Shaping a minibinder against a Pyrodictium UPF0033 protein

The starting design was a helical minibinder of 92 residues, resting its second and third helices against a UPF0033 domain-containing protein from Pyrodictium.

The target sequence: MGASTPRTPSHVSRPTTVLGEHLVAQQGEVVDLRGKICPEPYVRAMKLLEQAPKGSVLRIVMDSWRCVIMLVSAVKALGMKVDVAKHDEKSFLITIEKSVEEKKEKS

The starting binder: MSPEELERMMRRAQRELRRILERYGAERYAGAIRMLDEFFDTFRELMRIQGPRPGNKRVFLESLETFFRFLWYAFRLPDEAYRELMRVENAQ

Predicted structure:
Amino acid sequence: MGASTPRTPSHVSRPTTVLGEHLVAQQGEVVDLRGKICPEPYVRAMKLLEQAPKGSVLRIVMDSWRCVIMLVSAVKALGMKVDVAKHDEKSFLITIEKSVEEKKEKS
Amino acid sequence: MSPEELERMMRRAQRELRRILERYGAERYAGAIRMLDEFFDTFRELMRIQGPRPGNKRVFLESLETFFRFLWYAFRLPDEAYRELMRVENAQ
Repeated sequence: MGASTPRTPSHVSRPTTVLGEHLVAQQGEVVDLRGKICPEPYVRAMKLLEQAPKGSVLRIVMDSWRCVIMLVSAVKALGMKVDVAKHDEKSFLITIEKSVEEKKEKS
Repeated sequence: MSPEELERMMRRAQRELRRILERYGAERYAGAIRMLDEFFDTFRELMRIQGPRPGNKRVFLESLETFFRFLWYAFRLPDEAYRELMRVENAQ
């Protein structure tokens, strides 16, 4: 049960309905997959996503455009919310919310 | 290549690739077609995030080739369909 997501208070995370985009680098560790040769980062990311509890947020850093595109495309096709942001000069932070629709979107 | 020229090339390629997949089976390959559309949207987003860079056309084509291999494997495309997809890339 993690947090209940009440409405207003200062924070439980997760708060609620909400999302789309409120994905921040809190909760959930960041998994660094830079420097690996595609498709390895994609395979590892999909395995982590499969193992993650429903409702959790996975944060992954990758530097292979090919693998970022494959991961983001696959995650969207599964109906999950995903955000991509710049991490450093050559890499991206990908944030995936495993919670599927239905749940009040905060996302 | 200018960003505008690259975008025009990408739009033409996307239309041609979609038509190929539809010809081999729009219902059978509906998932592949959705992933193709997501590929193009995602690539545009990565370009916005990283900003203009030399070699965006080369990175696009390399990423597209990797994506075709993924489609071929994951959706079991006939070899003929895979070769048609590759011809679109090679014409760019």

The binder's second helix lay across the target helix running from Trp65 to Ala77 and reached the strands carrying Val84 and Phe92. Its third helix met the target's Tyr42, Trp65, Arg66 and Met70. All structures and binding effects here are computed estimates that only experiments could confirm. Each candidate was built on, and compared with, the best design so far, which we call the template.

We began with M47F, whose predicted interface was far worse than the template's. Met47, on the binder's second helix, had rested against the target's Trp65, and with phenylalanine there the model found no dependable placement. Perhaps a rigid ring could not fit where a flexible chain had.

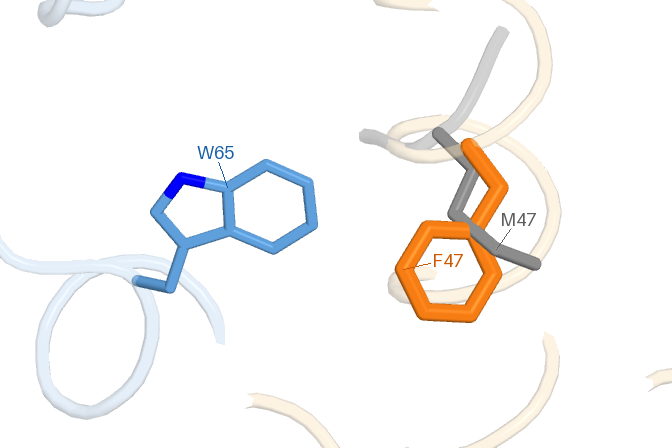
M47F overlaid on the earlier pose beside Trp65, with the old side chain gray, the new one orange and target residues blue. Here and below, any dashes link polar atoms that lie close in one sampled model; the description keeps to bonds found in a majority of the models.

With F70M, contact with the target was expected to weaken sharply. Phe70, on the binder's third helix, had touched the target's Tyr42 and Met70. The candidate had no convincing docked arrangement, so we could only suspect that a ring mattered here.

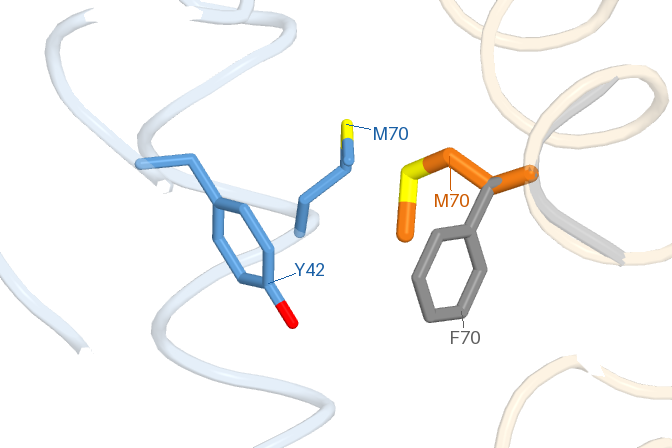
F70M overlaid on the earlier pose, with the target's Tyr42 and Met70.

Once Q50M was introduced, the design became a tighter binder in the prediction. Gln50, at the end of the second helix, had touched the target's Trp65 and Phe92. Methionine kept both and added Lys86, Lys90 and Ser91, plausibly because a nonpolar chain suited the aromatic rings and the lysines' hydrocarbon stems. This became the template.

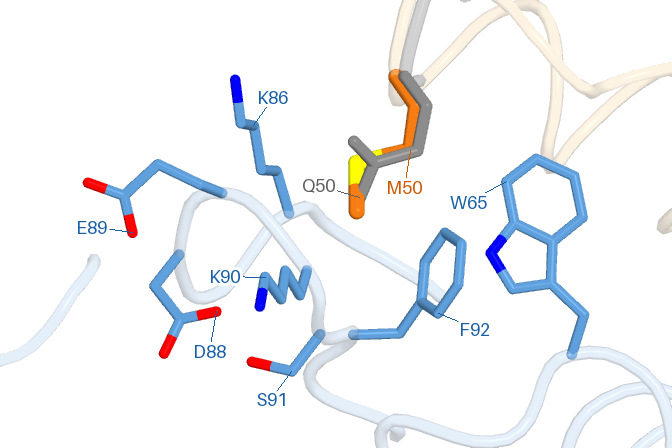
Q50M with the target's Trp65, Lys86, Lys90, Ser91 and Phe92.

For E38L, the computed interface was far better than the template's. The binder's Glu38 had originally paired with the target's Lys76, but in this template it only grazed Ser73. Leucine settled against Ser73, Lys76 and Ala77, apparently replacing an underused charge with useful nonpolar packing. It was carried forward alongside Met50.

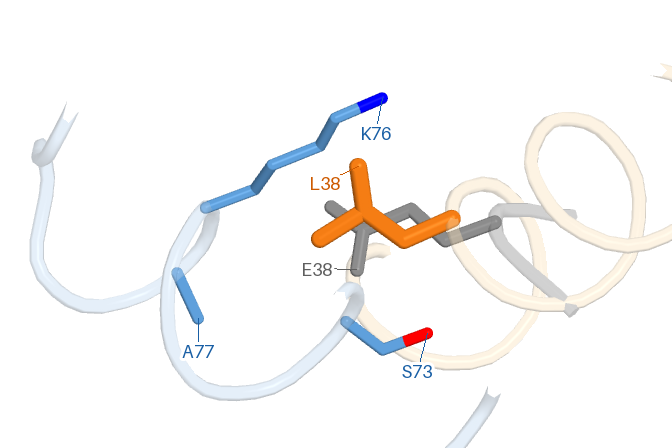
E38L with the target's Ser73, Lys76 and Ala77.

When E45M/M50K/T66A was applied, predicted binding weakened greatly. The binder's position 45 traded a salt bridge to the target's Lys76 for contact with Val84, and position 66 lost its hydrogen bond to Arg66. Lys50 hydrogen-bonded to the target backbone at Asp88, Glu89 and Ser91, but packed less widely than methionine. We could not divide the blame among the three.

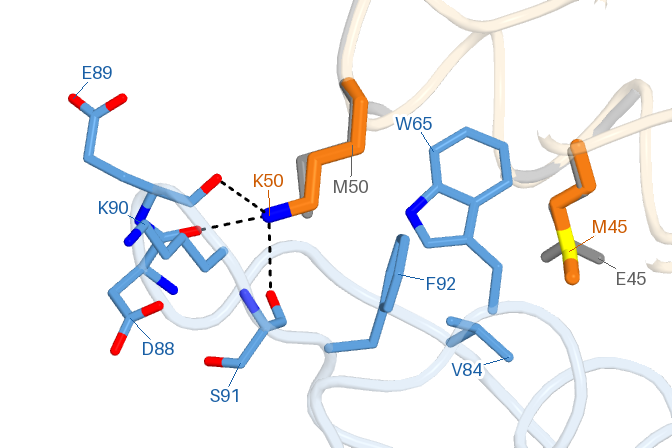
M50K and E45M with the target's Trp65, Val84, Asp88, Glu89, Ser91 and Phe92.

M35F made the binder neither tighter nor weaker in the model. Met35, on the second helix, had covered the target's Ser73 and Ala74. The ring also reached Ala77 without evident benefit, and the template stayed.

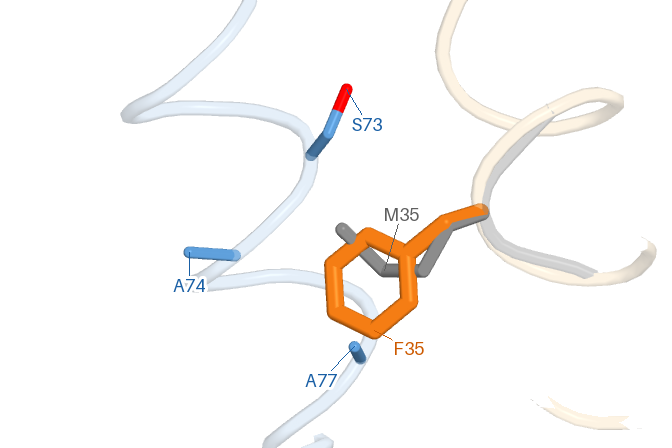
M35F with the target's Ser73, Ala74 and Ala77, the old binder overlaid on the new pose.

The interface modelled for F43W was worse than the template's. Tryptophan met the same target residues as phenylalanine, Trp65 and Ile69, and the binder's Arg53 even gained a hydrogen bond to the backbone of Glu89. These contacts did not explain the decline.

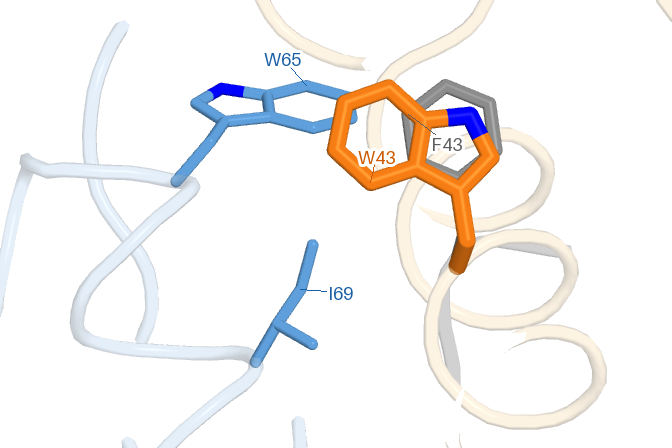
F43W with the target's Trp65 and Ile69.

Under R34E/L46H/S63G, the grip on the target was expected to loosen severely. The binder's Arg34 had hydrogen-bonded to the backbone of Ala77, Ser63 had touched Arg66, and Leu46 had nestled among the target's Trp65, Val68, Ile69 and Phe92. No reliable complex emerged. Polar histidine in that oily pocket was a reasonable suspect, though not an isolated one.

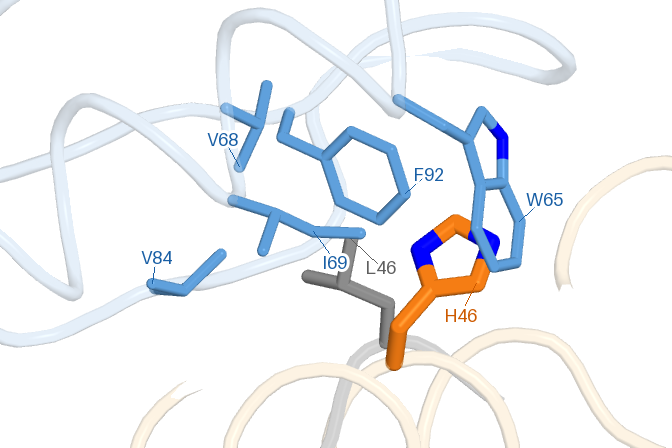
L46H overlaid on the earlier pose, with the target's Trp65, Val68, Ile69 and Phe92.

Introducing S63Y gave a much weaker predicted binder. Ser63, on the third helix, had touched only the target's Arg66. Tyrosine also reached Trp65 and Ile69, but the binder's Val59 lost hold of Trp65, suggesting that the added bulk disturbed neighboring packing.

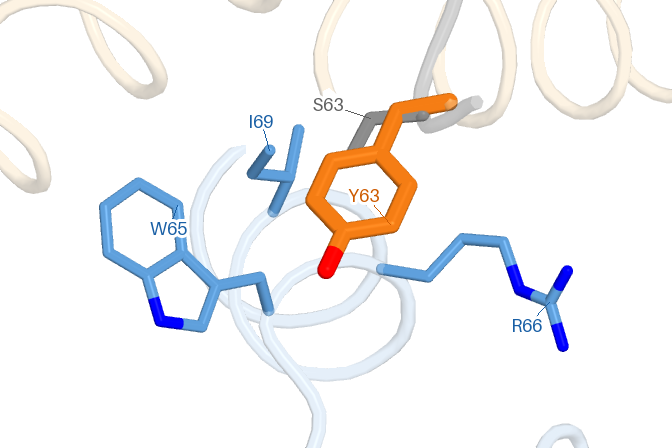
S63Y with the target's Trp65, Arg66 and Ile69.

For L46D, the predicted interface fell far below the template's. Leucine's contacts with the target's Trp65, Val68, Ile69 and Phe92 gave way to a complex the model could not settle. Burying a carboxylate among nonpolar groups costs it its water, which probably explained this and fitted our suspicion about histidine.

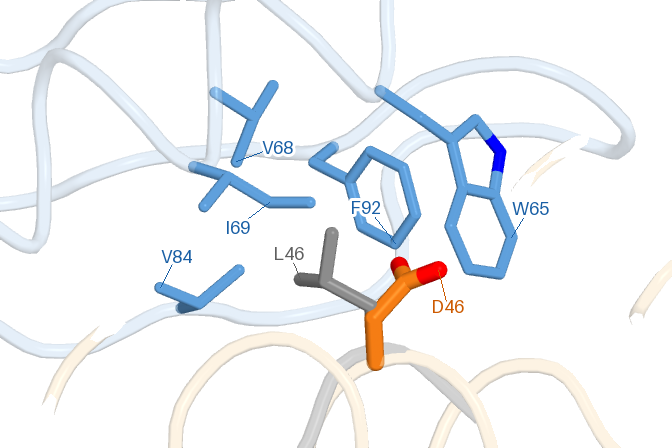
L46D overlaid on the earlier pose, with the target's Trp65, Val68, Ile69 and Phe92.

With R34K/L38M/I49L applied, the association was expected to weaken. Each conservative mutation on the second helix gave something up. Lys34 lost the hydrogen bond to the target's Ala77, Met38 no longer reached that alanine, and Leu49 kept Val84, Ala85 and Phe92 but missed Lys86. Any of these might have contributed.

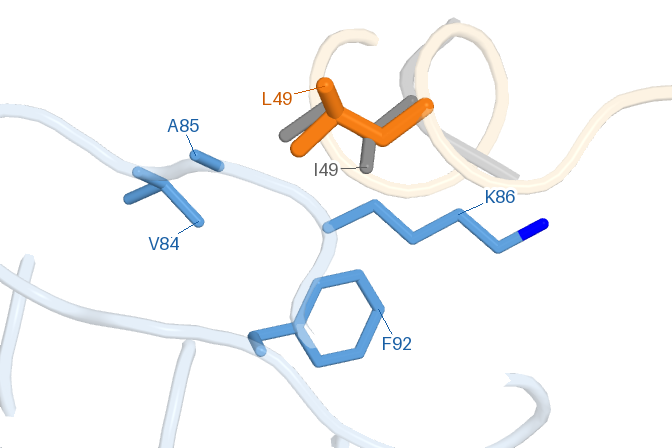
I49L with the target's Val84, Ala85, Lys86 and Phe92.

Once I49R was introduced, the design became a far weaker binder by prediction. The binder's Ile49 had lain on the target's strands, against Val84, Ala85, Lys86 and Phe92, whereas the arginine candidate could not be placed with confidence. A long, positive side chain presumably suited neither that greasy patch nor the nearby lysine.

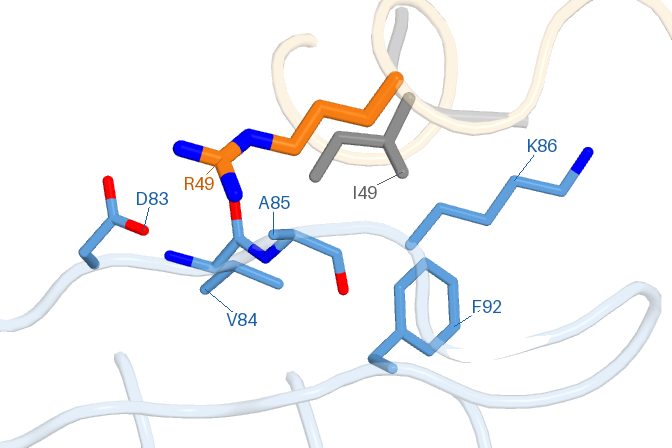
I49R overlaid on the earlier pose, with the target's Val84, Ala85, Lys86 and Phe92.

The computed interface for E62S was about equal to the template's. Glu62, on the third helix, only brushed the target's Arg66, and serine did likewise, so the charge seemed to contribute little. We kept the template.

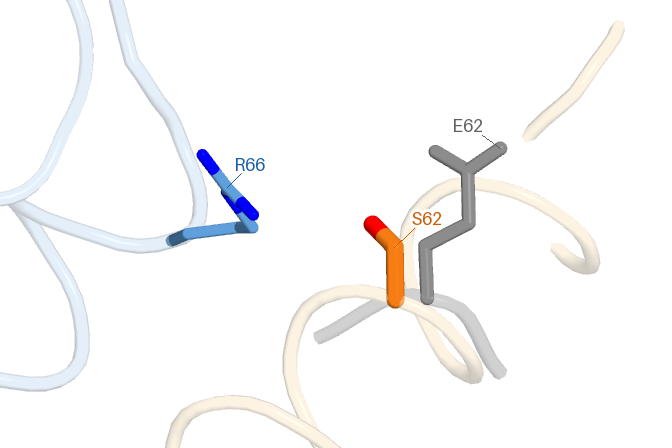
E62S with the target's Arg66.

When E45Y was applied, modelled binding weakened markedly. The binder's Glu45 had formed a salt bridge with the target's Lys76, while tyrosine instead lay against Val84 and hydrogen-bonded to its backbone. The binder's Ile49 also lost Lys86, and Met50 lost Ser91. As with the earlier methionine here, reaching Val84 apparently did not repay the losses.

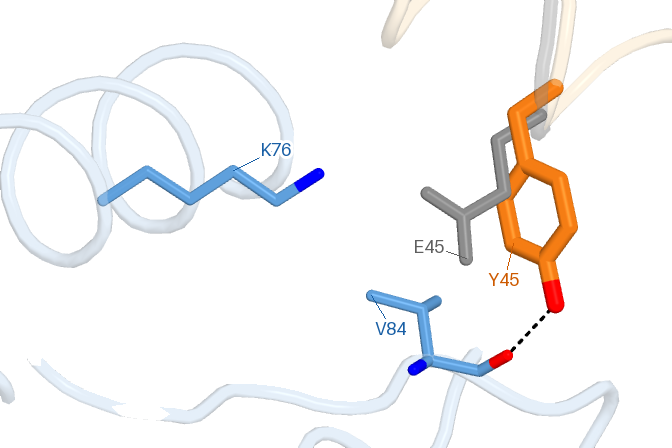
E45Y with the target's Lys76 and Val84.

I49V left the design neither a tighter nor a weaker predicted binder. Valine preserved isoleucine's contacts with the target's Val84, Ala85, Lys86 and Phe92, and the binder's Arg53 gained a hydrogen bond to the Glu89 backbone. A compact, beta-branched side chain seemed sufficient, but the template was unchanged.

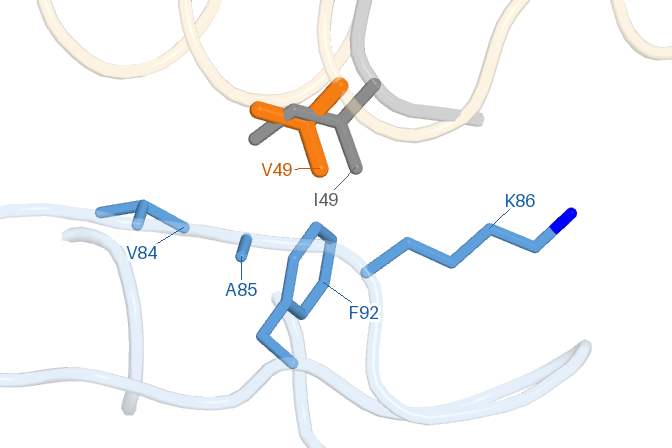
I49V with the target's Val84, Ala85, Lys86 and Phe92.

For S63K, the interface was predicted to be far poorer than the template's. Lysine touched the target's Arg66, as serine had, but brought like charges together. The binder's Met35 lost Ser73, Met50 lost Ser91 and Val59 lost Trp65. Since neutral tyrosine had also displaced Val59, size probably mattered as well as charge.

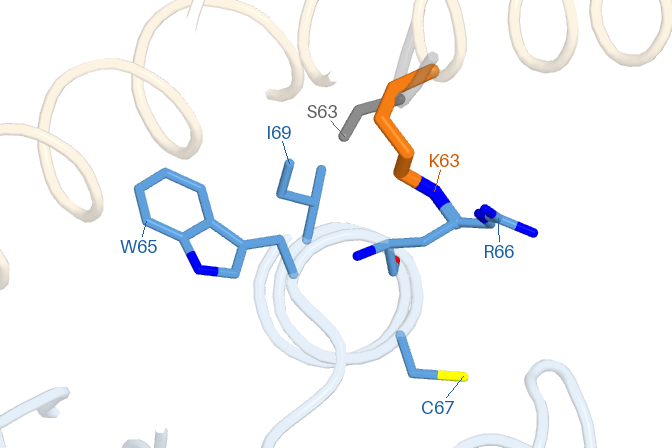
S63K with the target's Trp65, Arg66 and Ile69.

With M35I, binding was expected to remain roughly unchanged. Isoleucine touched the target's Ala77 instead of Ser73 and Ala74. The position seemed tolerant of different nonpolar shapes, and the template stayed.

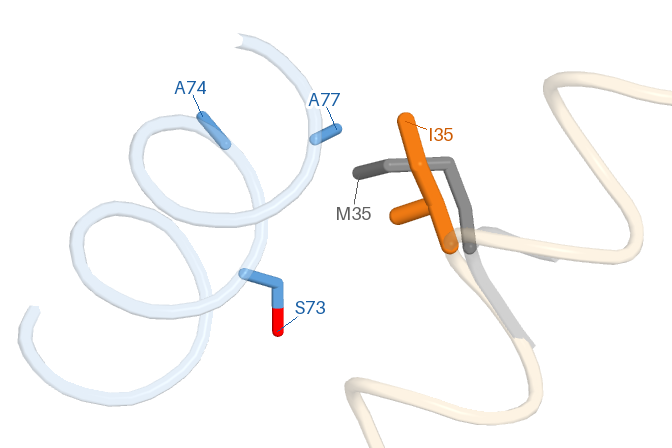
M35I with the target's Ser73, Ala74 and Ala77.

Once M35F/F67L/F70H was introduced, the model indicated a tighter binder. Phe35 added the target's Met70 to its Ser73 and Ala74 contacts. On the third helix, neither Phe67 nor Phe70 had held a steady contact in this template, but Leu67 now grazed the target's Met70 and His70 leaned on it. Gathering around that methionine may have helped. M35F alone had been neutral, so the gain seemed to need at least one of its partners. All three entered the template.

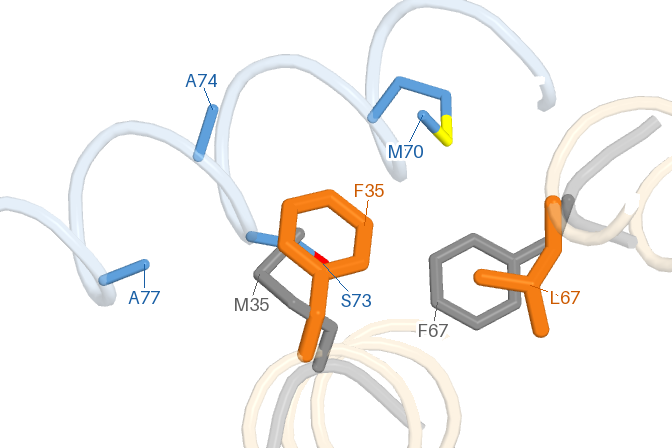
M35F and F67L with the target's Met70, Ser73, Ala74 and Ala77.

The interface computed for I49Y was far worse than the template's. Tyrosine kept the target's Val84 and Ala85 but lost Lys86 and Phe92, and the binder's Met50 slipped from Ser91. The ring was probably too bulky for a site that had accepted isoleucine and valine.

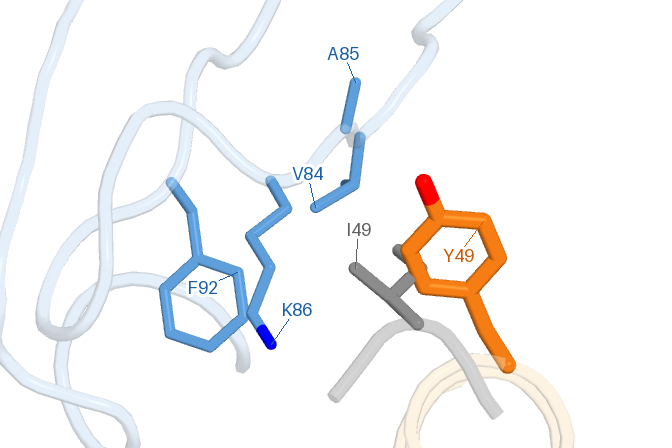
I49Y with the target's Val84, Ala85, Lys86 and Phe92.

The best design overall therefore carried M35F/E38L/Q50M/F67L/F70H. Its interface was confidently modelled, and its predicted binding was far better than that of the starting design.

Its sequence: MSPEELERMMRRAQRELRRILERYGAERYAGAIRFLDLFFDTFRELMRIMGPRPGNKRVFLESLETLFRHLWYAFRLPDEAYRELMRVENAQ

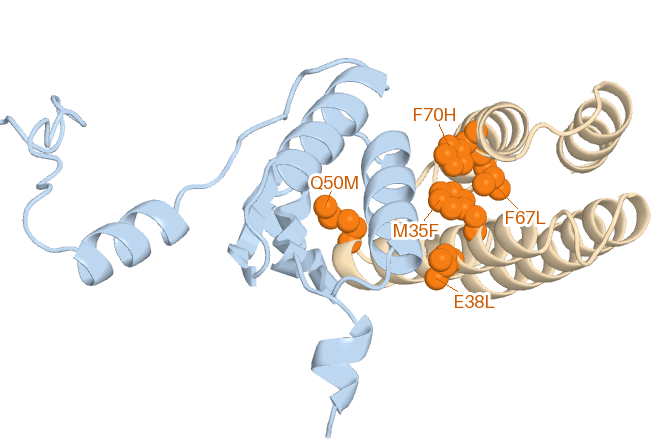
The final complex, with the target pale blue, the binder pale orange and side chains that differ from the start as orange spheres.

So what did this target want? The predictions favored a largely nonpolar face on the binder's second helix. Leu46 filled the pocket formed by the target's Trp65, Val68, Ile69 and Phe92, supported by Phe39, Thr42 and Phe43 around Ile69. Position 49 suited isoleucine or valine against the strands, position 50 a flexible methionine beside Trp65 and Phe92, and position 38 a leucine near Ser73, Lys76 and Ala77. Glu45 appeared worth keeping for its salt bridge to Lys76, and Phe35, Leu67 and His70 were favored as a group around the target's Met70.

The predictions argued against charge at binder positions 46 and 49, against larger rings at 43, 47 and 49, and against anything long or bulky at 63, especially a positive charge facing the target's Arg66. New contacts were a poor bargain when they came at the expense of established packing.